Side-chain replacements in a nanobody against a bacterial oxidative damage protection protein

The starting design is a nanobody (VHH) that sits against bacterial oxidative damage protection protein mainly through CDR2, with further contacts from CDR1, CDR3 and the framework. All structures and binding effects here are computed estimates that only experiments could confirm.

Target sequence: MPEADPNRLVHCKKLDRELPGLAKPPFPTDLGKFVYENVSKEAWDLWLQESVRYINTYRVDLSSREGTEFMMKQLRIWLGLEEGEQAATAWTPPEE

Starting design: EVQLVESGGRLVRTGGSLRLSCAASGFTSDEVIIGWFRQAPGKEREVVAAILVINDYATHASFVKGRFTISRDNAKNTVYLQMNSLKPEDTAVYYCAATYLVYFGSYGDWDYWGQGTQVTVSS

Computed backbone of the complex, before any changes:
Amino acid sequence: MPEADPNRLVHCKKLDRELPGLAKPPFPTDLGKFVYENVSKEAWDLWLQESVRYINTYRVDLSSREGTEFMMKQLRIWLGLEEGEQAATAWTPPEE
Amino acid sequence: EVQLVESGGRLVRTGGSLRLSCAASGFTSDEVIIGWFRQAPGKEREVVAAILVINDYATHASFVKGRFTISRDNAKNTVYLQMNSLKPEDTAVYYCAATYLVYFGSYGDWDYWGQGTQVTVSS
Repeated sequence: MPEADPNRLVHCKKLDRELPGLAKPPFPTDLGKFVYENVSKEAWDLWLQESVRYINTYRVDLSSREGTEFMMKQLRIWLGLEEGEQAATAWTPPEE
Repeated sequence: EVQLVESGGRLVRTGGSLRLSCAASGFTSDEVIIGWFRQAPGKEREVVAAILVINDYATHASFVKGRFTISRDNAKNTVYLQMNSLKPEDTAVYYCAATYLVYFGSYGDWDYWGQGTQVTVSS
């Protein structure tokens, strides 16, 4: 995955701190550019962990456009770029 | 640093079987998807199968379902593509690829790529 650039700090919108950003956009879309400019390496690693949970919970088809679109929607919600409720992941205790 | 090395491509007859191997190293976490892609002459690269490293969750493209199986040997850091009931239209260069994200497999935009191994299926 993209390495950190320790000499390029971004104001990380997810963690609300100045932190090292990624060395390059993680993918070549407007969303990838947004991540490059506004998301730290540290926050991106948290997203990668979350993405595994979505794949497992929803049995995402890793070889399909629909699976990709689902994952990209969850990323946009996670970043605060899209209104909507984040999809539930893994079993959650009934109380709390 | 990340390295993906494919092997096992060769000429086989229609109806035959073949297992491709991908030796994968240099990843910094298990939150990785490794997949097989193929590209036939004059066609766009397409995803064949993918496997999530952390728990071996696997998916396969519909055009190979029931014939090809992706699997992984964690002890050897190797991902396999078992190809059965081969047809001439399966002739292609097969690529091992890896990414930390699900997307981009449909269009070949994954982060890391091997050099490819040629599979030729004769009539």

Numbering runs sequentially along each chain, without an antibody scheme. In CDR2, binder L52 lies against target I55 and binder N55 hydrogen-bonds to target N56, near the end of a helix. Binder Y57 and T59 follow the target loop from R59 to L62 and hydrogen-bond to its backbone. Binder I33 and A50 flank target L62, and framework V47 meets target S63. In CDR3, Y100 touches target M1 and Y107 hydrogen-bonds to target R65. Every replacement below is in the binder and is judged against the best design so far.

1. L52H is predicted to impair binding relative to the starting design. The CDR2 leucine makes a hydrophobic contact with target I55, whereas the histidine mutant cannot be placed reliably on the target. A flat, polar ring is probably a poor partner for that aliphatic side chain. L52 stays.

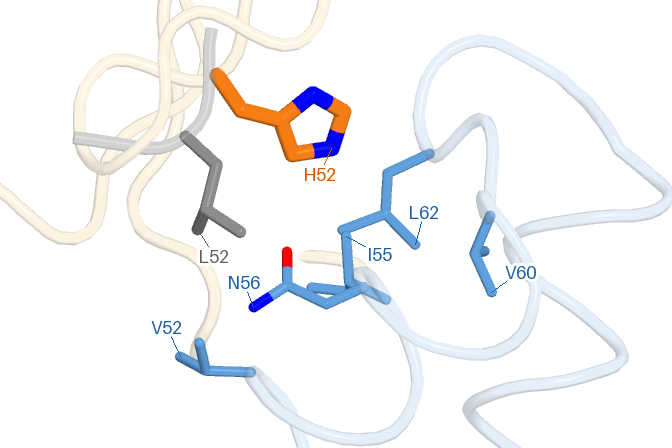
L52H near target I55, N56 and L62, with the old side chain in gray, the new one in orange and target residues in blue. Throughout, dashed lines are the polar contacts of just the one model drawn; the description keeps to bonds found in a majority of the models.

2. T59I is expected to hurt. In the starting design, this CDR2 threonine rests against target D61 and hydrogen-bonds both to it and to the backbone of target L62. Isoleucine keeps the branched shape but has no hydroxyl for such bonds. That is a plausible cause, although the mutant's pose is too uncertain to check.

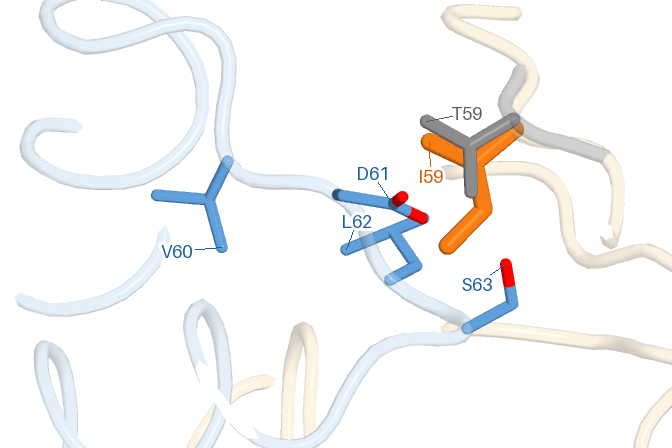
T59I laid onto the earlier design's pose, beside target D61, L62 and S63.

3. With L52S, binding is predicted to weaken, so the starting design remains the best so far. No dependable arrangement of the complex emerges, but serine is probably too short and polar to cover target I55 as leucine does. Together with the histidine result, this suggests that the position needs hydrophobic bulk.

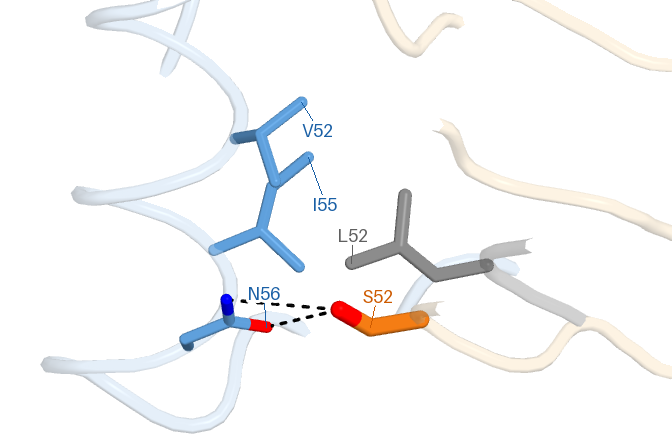
L52S with target V52, I55 and N56.

4. F104W is predicted to improve binding greatly. The CDR3 phenylalanine only grazes target T68, while tryptophan settles against target L62, T68 and M71. Its larger ring system appears to fill a mostly hydrophobic space between the target's loop and the following helix. Elsewhere, binder T59 trades its hydrogen bond to target D61 for bonds to target S63, binder V102 reaches target P2, and binder Y100 leaves target M1. F104W is carried forward.

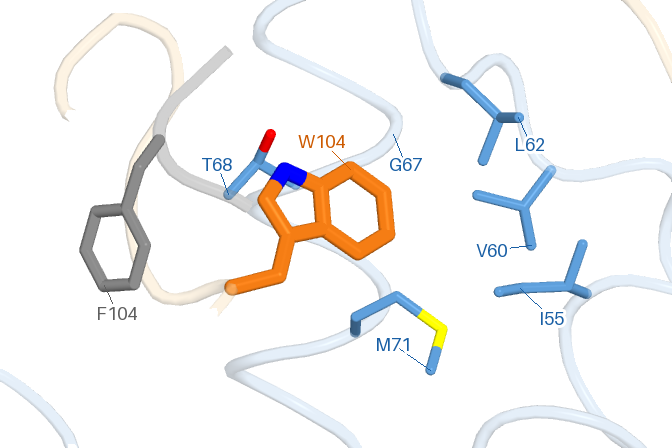
F104W among target L62, T68 and M71, with the old binder laid onto the new pose.

5. A50D is computed to be strongly unfavorable compared with the F104W design. The CDR2 alanine touches target L62, and its backbone hydrogen-bonds to target S63. Aspartate still meets that leucine, but the hydrogen bond disappears and the binder shifts. The likely problem is the cost of stripping water from a charged group beside a hydrophobic side chain.

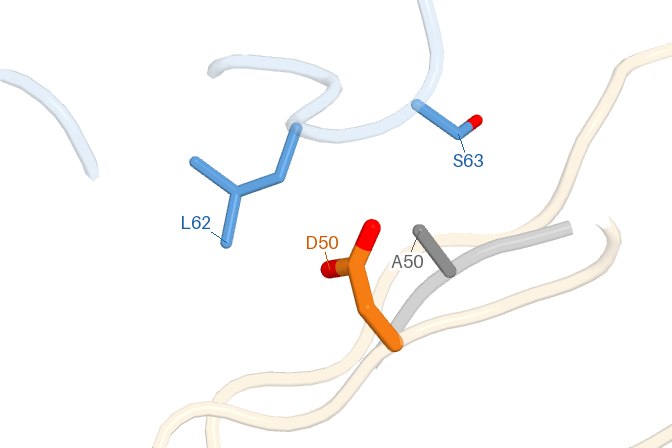
A50D beside target L62 and S63.

6. Y107L is predicted to weaken binding. In the best design so far, this CDR3 tyrosine lies along target S64 and R65, and leucine keeps both neighbors. The mutant even adds contacts, including a hydrogen bond from the backbone of binder H60 to target S63, so the contacts do not explain the loss. Perhaps an aromatic face suits the arginine better than an aliphatic group does. Y107 is retained.

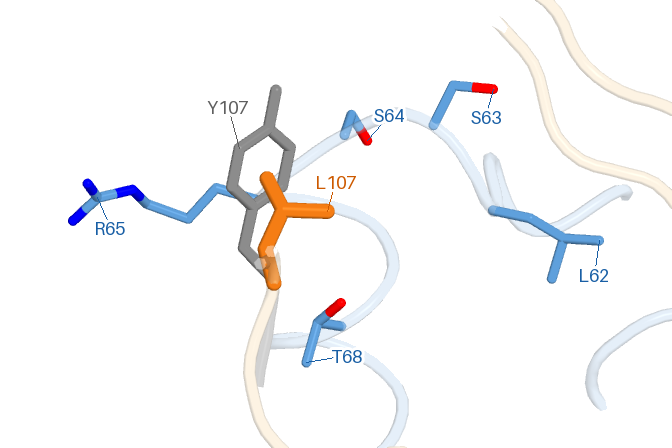
Y107L with target S63, S64, R65 and T68.

7. A50M is expected to hurt badly. Alanine fits against target L62 with its backbone bonded to target S63, but methionine leaves the binder without a trustworthy placement. Since a charged and a hydrophobic replacement both fare poorly, the simplest inference is that there is little room for more than a methyl group.

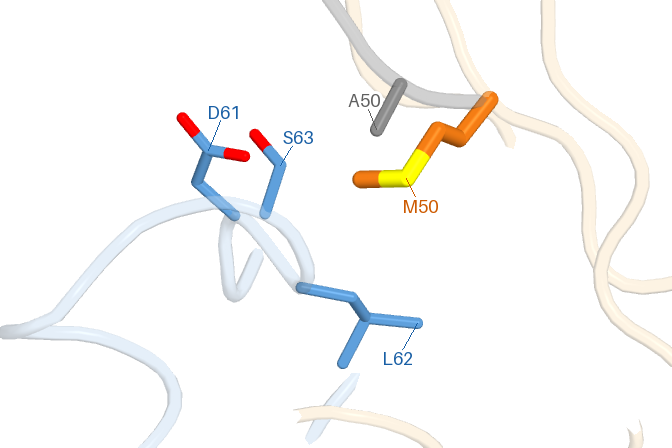
A50M next to target D61, L62 and S63.

8. Y100F is predicted to impair binding severely. In the F104W background, neither ring at this CDR3 position holds a consistent contact with the target. The changes appear elsewhere: binder T59 loses hydrogen bonds to target S63 while regaining one to target D61, and binder L101 leaves target L48. Binder L52 and I54 gain contacts with target I55 and V52. The tyrosine hydroxyl may help organize CDR3, though the evidence is indirect. Y100 stays.

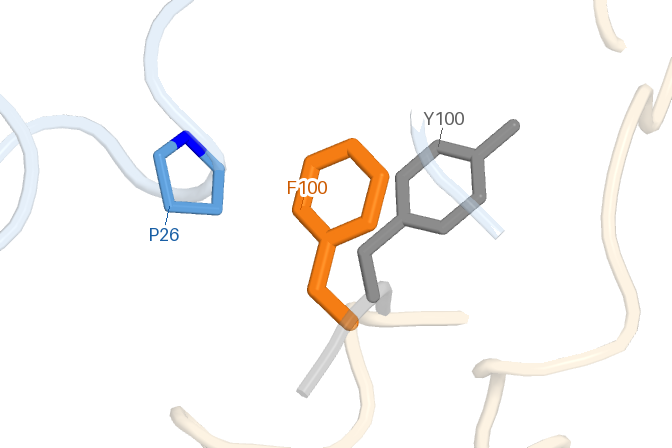
Y100F near target P26, with the old binder laid onto the new pose.

9. For G105N, the effect is computed to be highly unfavorable. This CDR3 glycine sits just within reach of target F27, T68 and M72, and the asparagine mutant has no convincing docked arrangement. Glycine permits close approaches and backbone angles that other residues resist, and either property could matter beside binder W104.

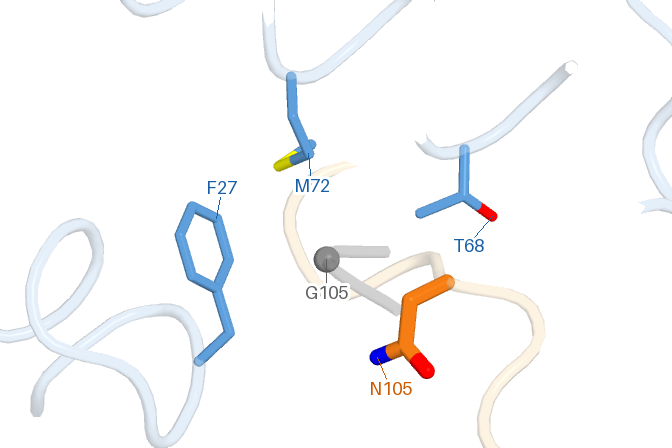
G105N with target F27, T68 and M72.

10. Y107E is predicted to weaken binding sharply, leaving the F104W design as the best so far. Glutamate might seem a natural partner for target R65, but it gives up tyrosine's contacts with target S64 and R65 and finds no lasting substitute. The binder moves, bringing its V102 and Y103 against target F27 while its T59 loses hydrogen bonds to target S63. As with leucine, the result suggests that tyrosine's broad ring is useful here.

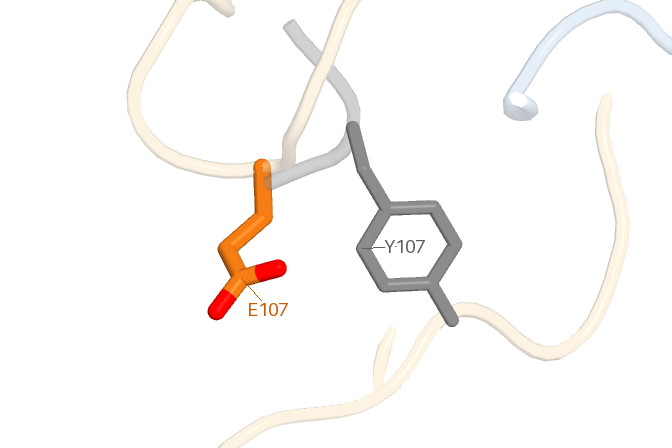
Y107E with the old binder laid onto the new pose and no target residue close enough to draw.

11. Y103N is expected to help. The CDR3 tyrosine contacts target M1, P2 and P26, and asparagine keeps only the prolines. Its neighbors gain, however: binder Y100 now meets target M1, and binder L101 reaches target S51 and V52. A smaller, polar residue may let the rest of CDR3 settle closer to the target helix. The best design so far becomes Y103N/F104W.

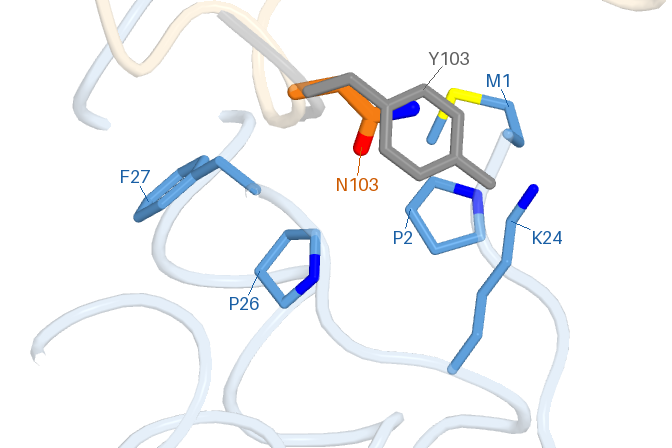
Y103N near target M1, P2 and P26.

12. N103I is computed to be very unfavorable against Y103N/F104W. Isoleucine keeps the contact with target P26 but loses target P2, and neighboring binder W104 loses its contacts with target V60 and G67. A side chain that branches close to the backbone may distort the loop and disturb the tryptophan. Nearby prolines do not necessarily call for a more hydrophobic residue, and N103 is kept.

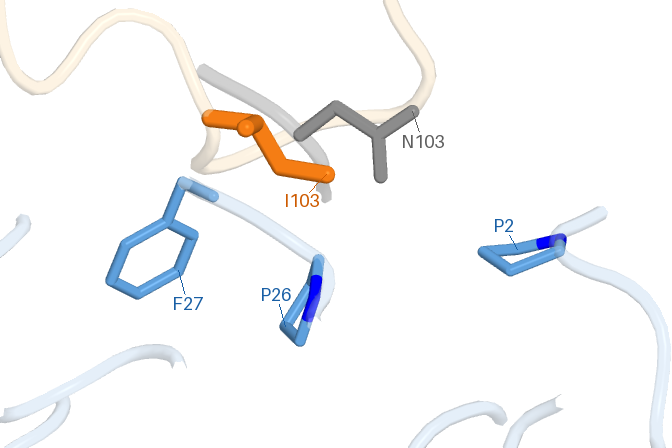
N103I with target P2, P26 and F27.

13. V102Y is predicted to impair binding substantially. The CDR3 valine nestles among target P2, W44 and L48. Tyrosine keeps the first two, reaches target M1 and hydrogen-bonds to its backbone, but gives up target L48. Meanwhile, binder T59 loses its hydrogen bonds to target S63. The large ring seems to win local contacts at the expense of the fit across the interface, so valine stays.

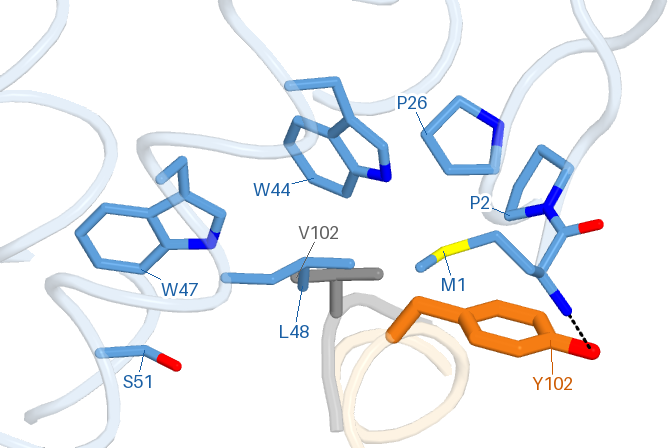
V102Y among target M1, P2, W44 and L48.

14. G105W is expected to hurt a great deal. Where glycine now only brushes target F27 and M72, tryptophan presses against target F27, W44, W47, M71, M72 and L75. Yet binder T59 loses hydrogen bonds to target S63, and binder Y100 parts from target M1. Taken with G105N, this suggests that the loop needs glycine's small size or flexibility more than it needs extra hydrophobic contact.

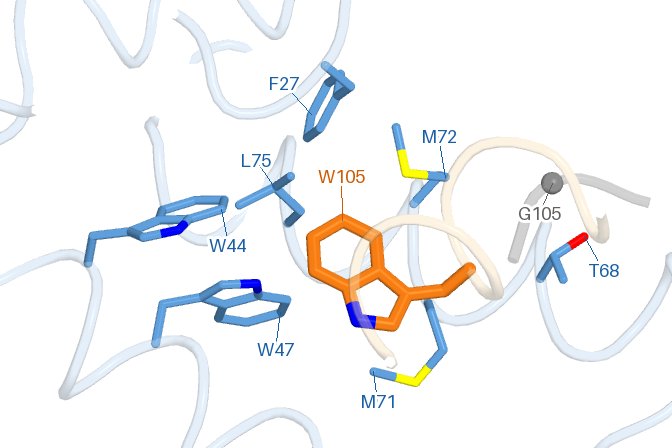
G105W among target F27, W44, W47, M71 and M72, with the old binder laid onto the new pose.

15. With S29W, binding is predicted to weaken markedly. The CDR1 serine has a glancing contact with target M1, and tryptophan finds no stable partner. Binder E31 picks up target M1, while binder N103 loses target P2. These small changes hardly explain so large a penalty, though the bulky ring may disturb CDR1. The replacement is dropped.

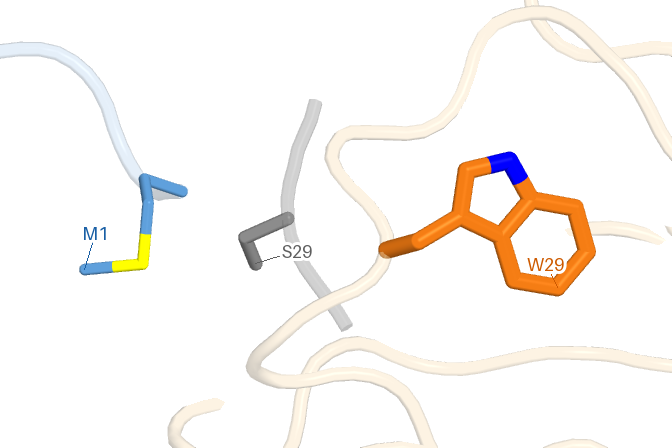
S29W near target M1.

16. D109N is predicted to strengthen binding over Y103N/F104W and is kept. Both aspartate and asparagine at this CDR3 position merely skim target P28, so the contacts offer no explanation. The replacement removes a negative charge with almost no change in shape, which might lower the cost of bringing this edge of the loop near the target.

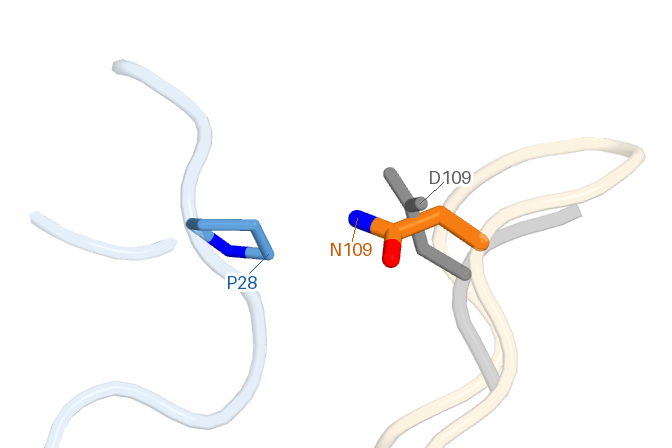
D109N beside target P28.

The best design overall is Y103N/F104W/D109N. It is predicted to bind far better than the starting design, and its interface is modelled with confidence.

Final sequence: EVQLVESGGRLVRTGGSLRLSCAASGFTSDEVIIGWFRQAPGKEREVVAAILVINDYATHASFVKGRFTISRDNAKNTVYLQMNSLKPEDTAVYYCAATYLVNWGSYGNWDYWGQGTQVTVSS

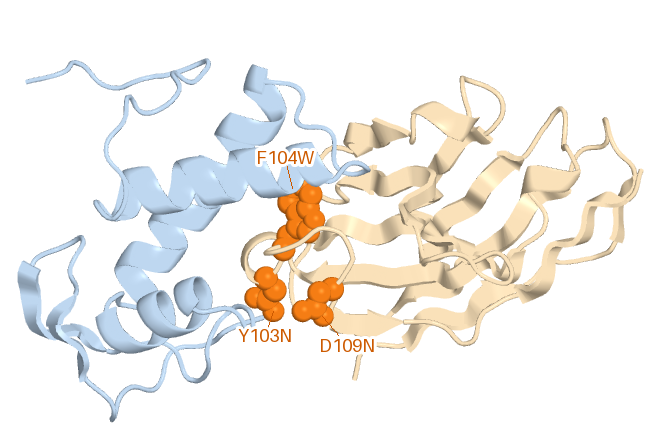
The whole final complex, with the target in pale blue, the binder in pale orange and side chains that differ from the start as orange spheres.

For this target, the predictions favor a binder that surrounds target L62 with hydrophobic groups and hydrogen-bonds to the loop carrying it. Binder I33, A50, Y57 and W104 supply that enclosure, with tryptophan much preferred to phenylalanine at 104 and tiny alanine favored at 50. Binder Y57 and T59 supply hydrogen bonds along target R59 to S63. Several of the most unfavorable mutants lose bonds to target S63 even while gaining contacts elsewhere.

Along the target helix from W44 to N56, the favored design uses aliphatic side chains at binder L52, L101 and V102, plus a hydrogen bond from binder N55. In the rest of CDR3, the predictions prefer tyrosine at 100 and 107, glycine at 105, and small, neutral asparagine at 103 and 109. They argue against polar residues at binder 52, added bulk at 29, 50, 102 or 105, negative charge at 50, 107 or 109, isoleucine at 103, and loss of the hydroxyl at 59 or 100.